The target is a STAS domain-containing protein from Leptospira.

Target sequence: MKSLLFRLAGKFSAEIGSELYLKLKEETLSPSLFCLDFSEVNEVTEVGSEFLKKMAVRCKETGSKLAGFGLKIEIPHLESQTLSFFNGEAECIHYLESFYIGDSPANELIPNAKEGKTIHCPECQTKLRFKQMGDHLCPNCQTKFFVNQKGWVSAYERLL

Starting nanobody binder, numbered sequentially along its chain: QVQLQESGGGLVQAGGSLRLSCAASGSIGSFLSSGWYRQAPGKQRELLASIPNDGLTKYADSVKDRFTISRDNAKNTVYLQINSLKPEDTAVYYCNSIFTDSRGLSSLYWGQGTQVTVSS

Every structure and binding effect described here is a computational prediction, not a measurement.

Q: Is the binder's S106M variant predicted to bind the target worse?

A: Yes, far worse. Ser106, in the binder's CDR3 loop, makes a backbone-to-backbone hydrogen bond with target Phe85 and rests against target Phe86. With methionine there, the binder has no reliable modelled placement, so the cause is unclear.

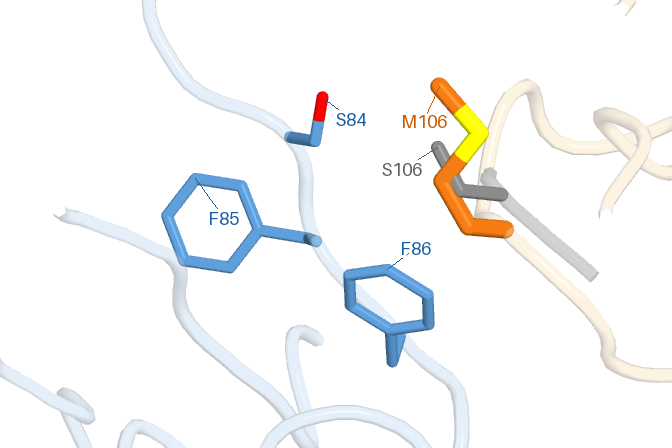
S106M beside target Ser84, Phe85 and Phe86, with the old side chain gray, the new one orange and target residues blue. Here and below, any dashes link polar atoms that lie close in one sampled model; a bond that most other predictions lack is treated as absent in the text.

Q: What does Y59T do to predicted binding?

A: Nothing notable; it holds steady. Binder Tyr59, in CDR2, only grazes target Ile101, and the smaller threonine does likewise. The ring seems to contribute little to the interface.

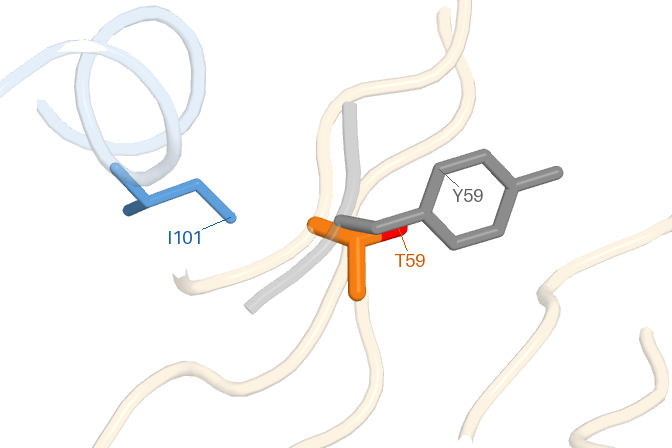
Y59T with target Ile101.

Q: In the computational model, does S106F tighten or loosen the complex?

A: Neither. Phenylalanine keeps the backbone bond to target Phe85, adds backbone bonding to Asn87 and lies against Ser84, Phe85 and Phe86. Other contacts appear too, but binder Pro52 and Leu105 lose their packing on target Phe99 and Phe86, respectively. Gains and losses may cancel, and the starting design remains the current lead.

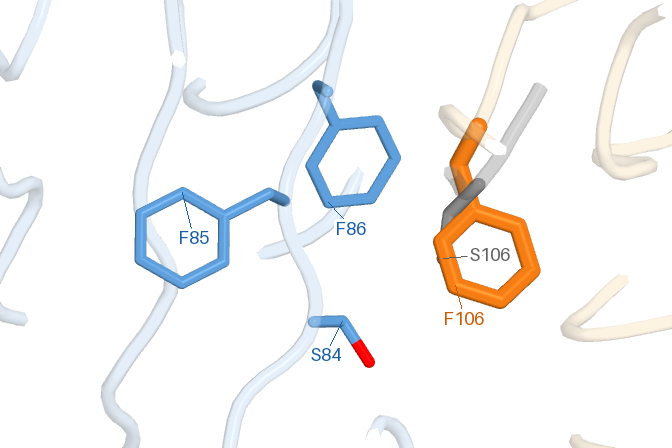
S106F with target Ser84, Phe85 and Phe86.

Q: With S50T, is predicted binding tightened or loosened?

A: Tightened, by the look of it. Binder Ser50, in CDR2, hydrogen-bonds to the backbone of Ser98 in a target helix. Threonine packs against that residue instead. Its extra methyl group may improve the fit, even though binder Pro52 eases away from target Phe99. This variant becomes the current lead.

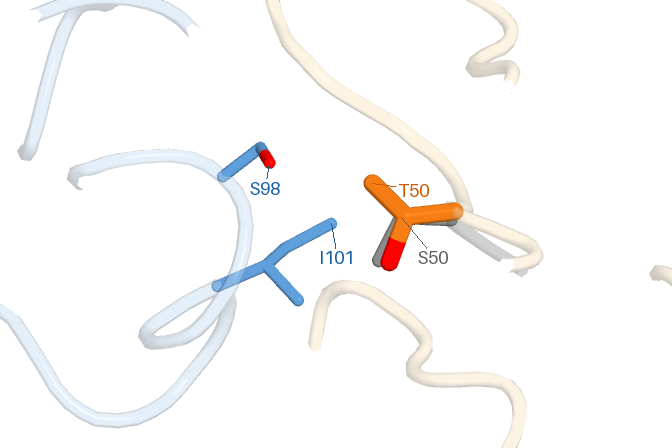
S50T with target Ser98 and Ile101.

Q: Is predicted binding lower or higher after L108Q?

A: Much lower. Binder Leu108, in CDR3, sits against target His94, whereas the glutamine variant cannot be placed with confidence. A polar amide is probably a poor substitute for leucine's nonpolar surface against that ring.

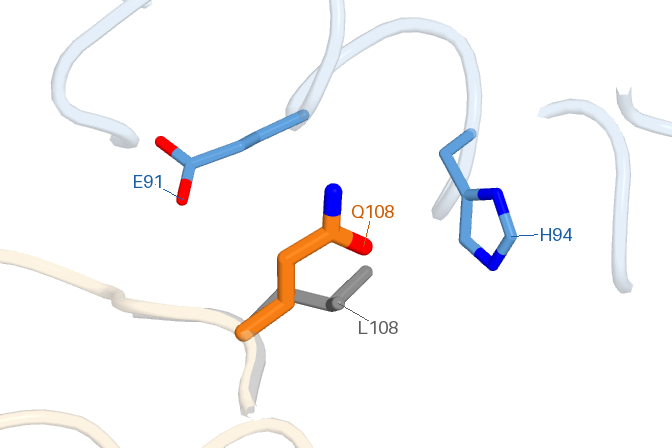
L108Q laid onto the earlier design's pose, with target Glu91 and His94.

Q: Is the P52H variant expected to bind the target worse?

A: No, better. In the current lead, Pro52 of CDR2 hardly reaches target Phe99, while histidine's larger, flat ring meets both Ser98 and Phe99. Binder Leu56 now contacts Phe99 too, and binder Thr50 gains a hydrogen bond to the Ser98 backbone. This closer fit appears to outweigh some lost packing by framework residues Tyr37 and Leu47. The current lead now carries S50T and P52H.

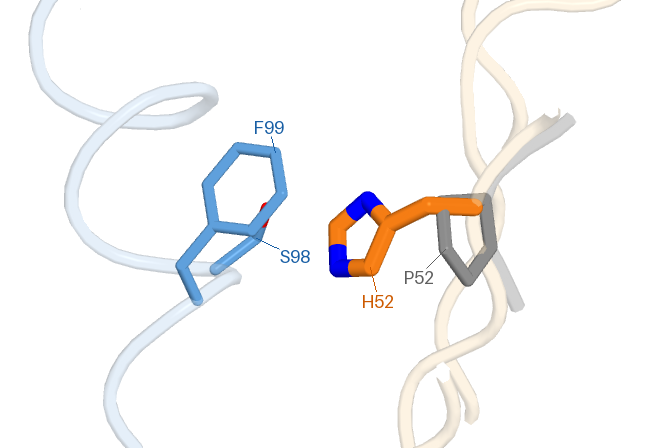
P52H with target Ser98 and Phe99.

Q: What does Y59F do to computed binding?

A: Nothing notable. With or without its hydroxyl, the binder's ring just brushes target Ile101, again suggesting a peripheral position. Tyr59 stays.

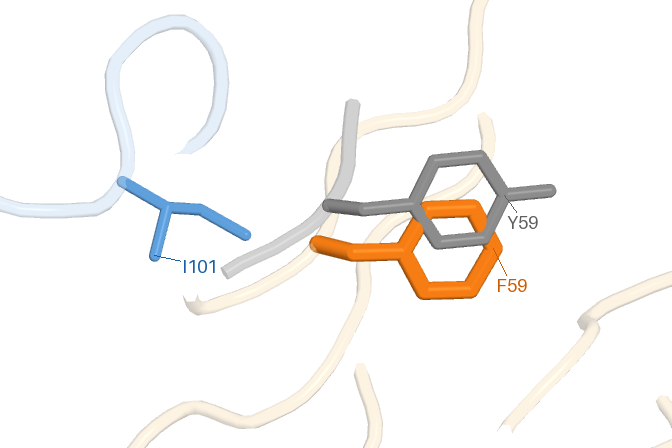
Y59F with target Ile101.

Q: In the model, does I98L tighten or loosen the complex?

A: It loosens the complex. Either side chain at this CDR3 position packs against target Phe86 and Tyr95, and binder Leu32 even gains contact with Phe86. However, binder Ser33 loses contact with Tyr95, and binder Tyr37 loses its hydrogen bond to target His94. Moving the side chain's branch point may unsettle these neighbours.

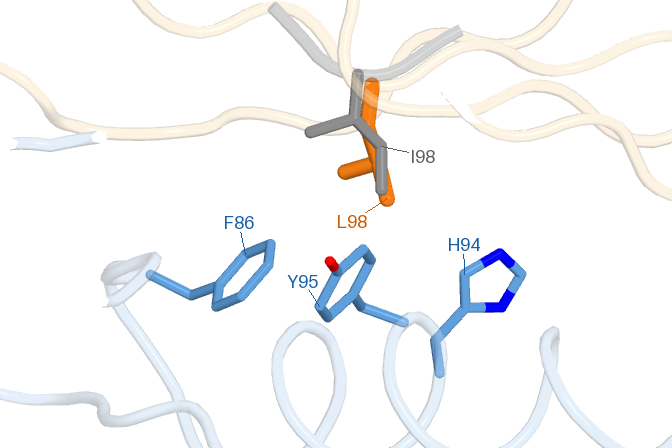
I98L with target Phe86, His94 and Tyr95.

Q: With L56I, is modelled binding tightened or loosened?

A: Seemingly neither. Binder Leu56, in CDR2, leans on target Phe99, while isoleucine finds no lasting contact with the target. That contact therefore looks dispensable, although the current lead keeps leucine.

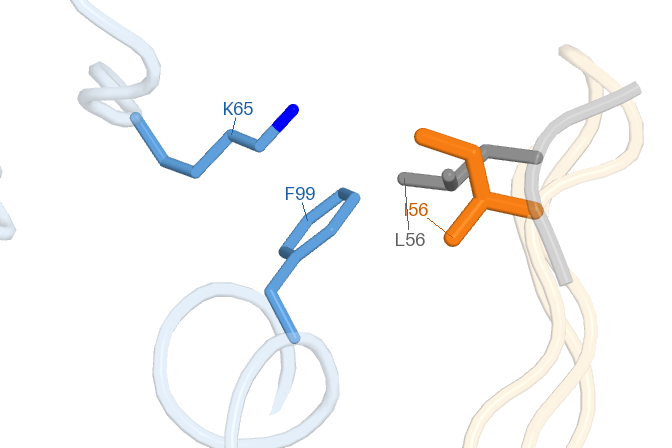
L56I with target Lys65 and Phe99.

Q: Is computed binding lower or higher after T50L?

A: Lower. Binder Thr50 touches target Ser98 and Ile101 and hydrogen-bonds to the Ser98 backbone. Leucine touches Ser98 and Phe99 but has no hydroxyl for that bond, and binder Ser33 loses contact with target Tyr95. The site seems to suit a small side chain bearing a hydroxyl.

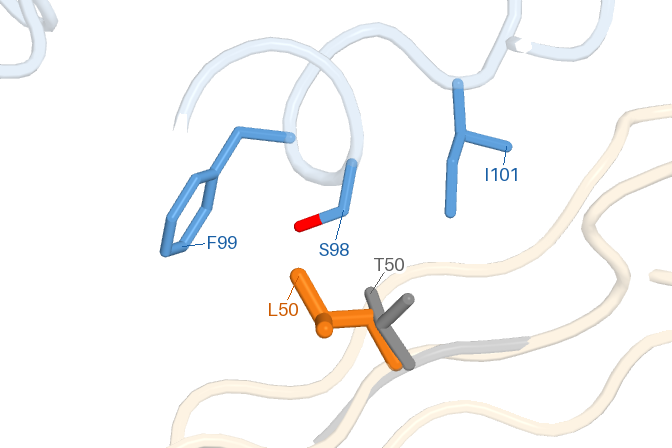
T50L with target Ser98, Phe99 and Ile101.

Q: Is the S33D variant predicted to bind the target worse?

A: Yes, worse. Aspartate at this CDR1 position keeps serine's contact with target Tyr95 and adds a hydrogen bond to target Ser98. Yet binder Leu56 and Leu105 lose their packing on target Phe99 and Asn87, respectively. Stripping water from a charged group may also cost more than the new bond returns.

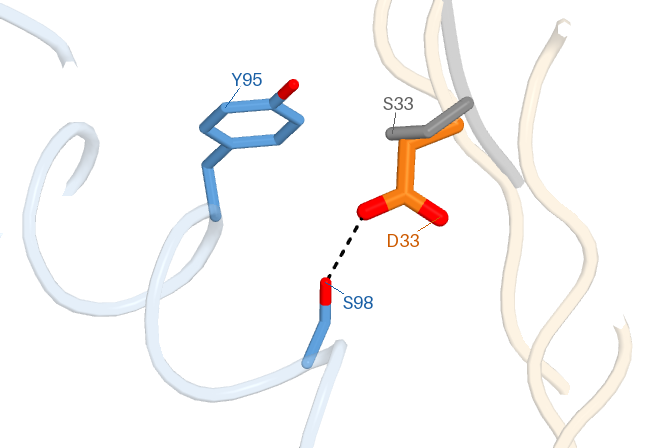
S33D with target Tyr95 and Ser98.

Q: What does G104Y do to predicted binding?

A: Very little. Binder Gly104, in CDR3, skims target Ser80 and Phe85. Tyrosine reaches target Leu71, Ile75, Leu78 and Phe85, with hydrogen bonds to the backbones of Ile75 and Phe85. But the binder shifts on the target, and its Leu105 stops packing against Phe86 and Asn87, perhaps offsetting the gain. Glycine stays.

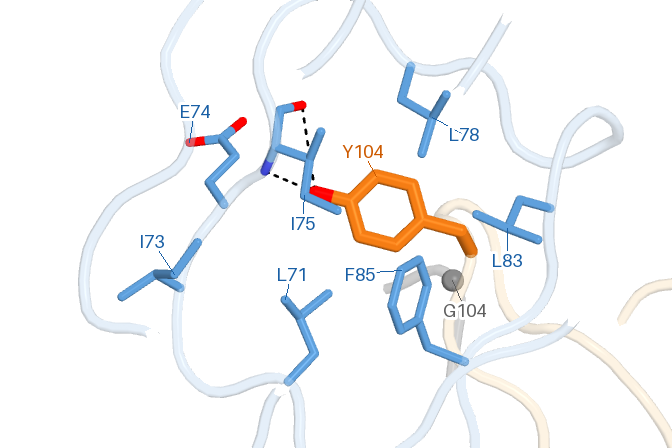
G104Y with target residues including Leu71, Ile75, Leu78 and Phe85.

Q: In the computational model, does S106T tighten or loosen the complex?

A: It loosens it. Threonine preserves serine's backbone bond to target Phe85 and its contact with Phe86. Binder Leu105 loses its packing on Phe86, while binder Tyr37 gains some on target His94. A branch next to the backbone may crowd the loop, though the contacts do not settle this.

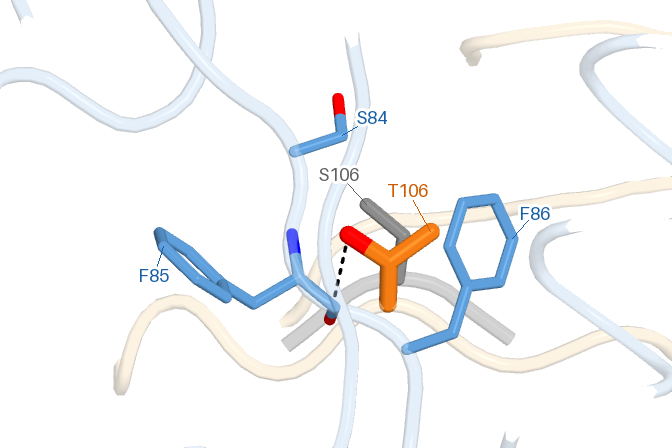
S106T with target Ser84, Phe85 and Phe86.

Q: With S106D, is predicted binding tightened or loosened?

A: Loosened, it appears. Aspartate retains serine's contacts, adds packing on target Ser84 and Phe85, and makes another hydrogen bond to the Phe85 backbone. Meanwhile, binder Leu105 slips off target Phe86 and Asn87. A charge beside two nonpolar rings may be the main penalty.

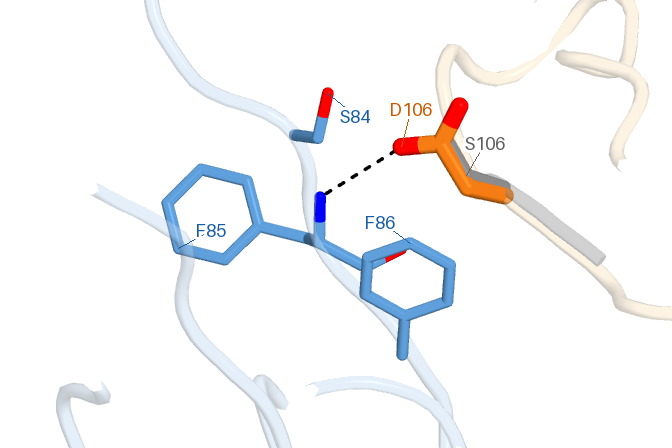
S106D with target Ser84, Phe85 and Phe86.

Q: Is expected binding lower or higher after L105V?

A: Neither; essentially the same. Binder Leu105, in CDR3, lies against target Phe86 and Asn87, while the shorter valine scarcely reaches Phe85 and Asn87. Binder Leu108 gains packing and a backbone hydrogen bond with target Glu91, which may compensate. The replacement is not carried forward.

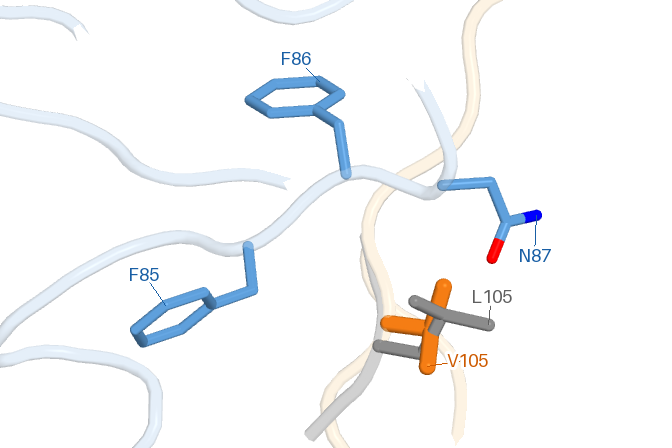
L105V with target Phe85, Phe86 and Asn87.

Q: Is the S107P variant predicted to bind the target worse?

A: Yes, much worse. Neither residue at this CDR3 position holds a consistent target contact, but binder Leu105 loses its packing on target Phe86 and Asn87. That alone hardly explains so large a drop. Proline restricts the backbone and lacks an amide hydrogen, so it may distort the stretch between binder Ser106 and Leu108.

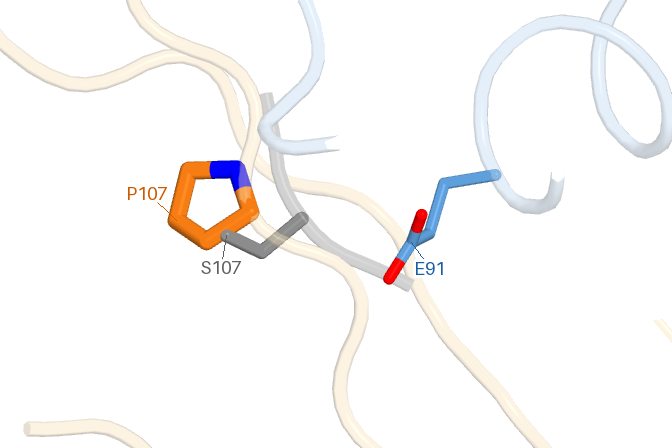
S107P with target Glu91.

The best design overall carries S50T and P52H. It is predicted to bind far better than the starting design, and its interface is modelled with confidence.

Final sequence: QVQLQESGGGLVQAGGSLRLSCAASGSIGSFLSSGWYRQAPGKQRELLATIHNDGLTKYADSVKDRFTISRDNAKNTVYLQINSLKPEDTAVYYCNSIFTDSRGLSSLYWGQGTQVTVSS

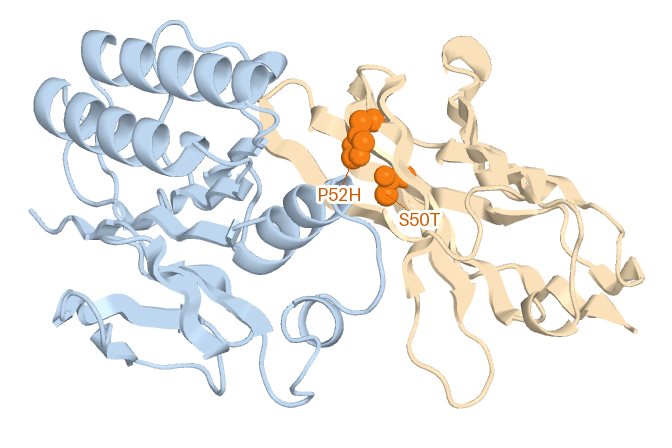
The whole final complex, with the target pale blue, the binder pale orange and the S50T and P52H side chains as orange spheres.

The predictions favor a binder whose CDR2 fits closely around target Ser98, Phe99 and Ile101. Threonine at binder position 50 supplies compact packing and a hydroxyl, and histidine at 52 supplies a ring that reaches Phe99. They also favor keeping the binder's nonpolar Ile98 against target Phe86 and Tyr95, with small, uncharged Ser33 alongside. Binder Leu108 and Trp110 provide packing on target His94, which also hydrogen-bonds with binder Tyr37 and Asn96. Binder position 106 pairs with the backbone of target Phe85, and serine and phenylalanine serve about equally there.

In the binder, the predictions argue against aspartate at 33 or 106, methionine or threonine at 106, leucine at 50 or 98, glutamine at 108 and proline at 107. Positions 56, 59, 104 and 105 tolerate the replacements tried without benefiting from them, and extra contacts alone do not ensure better predicted binding.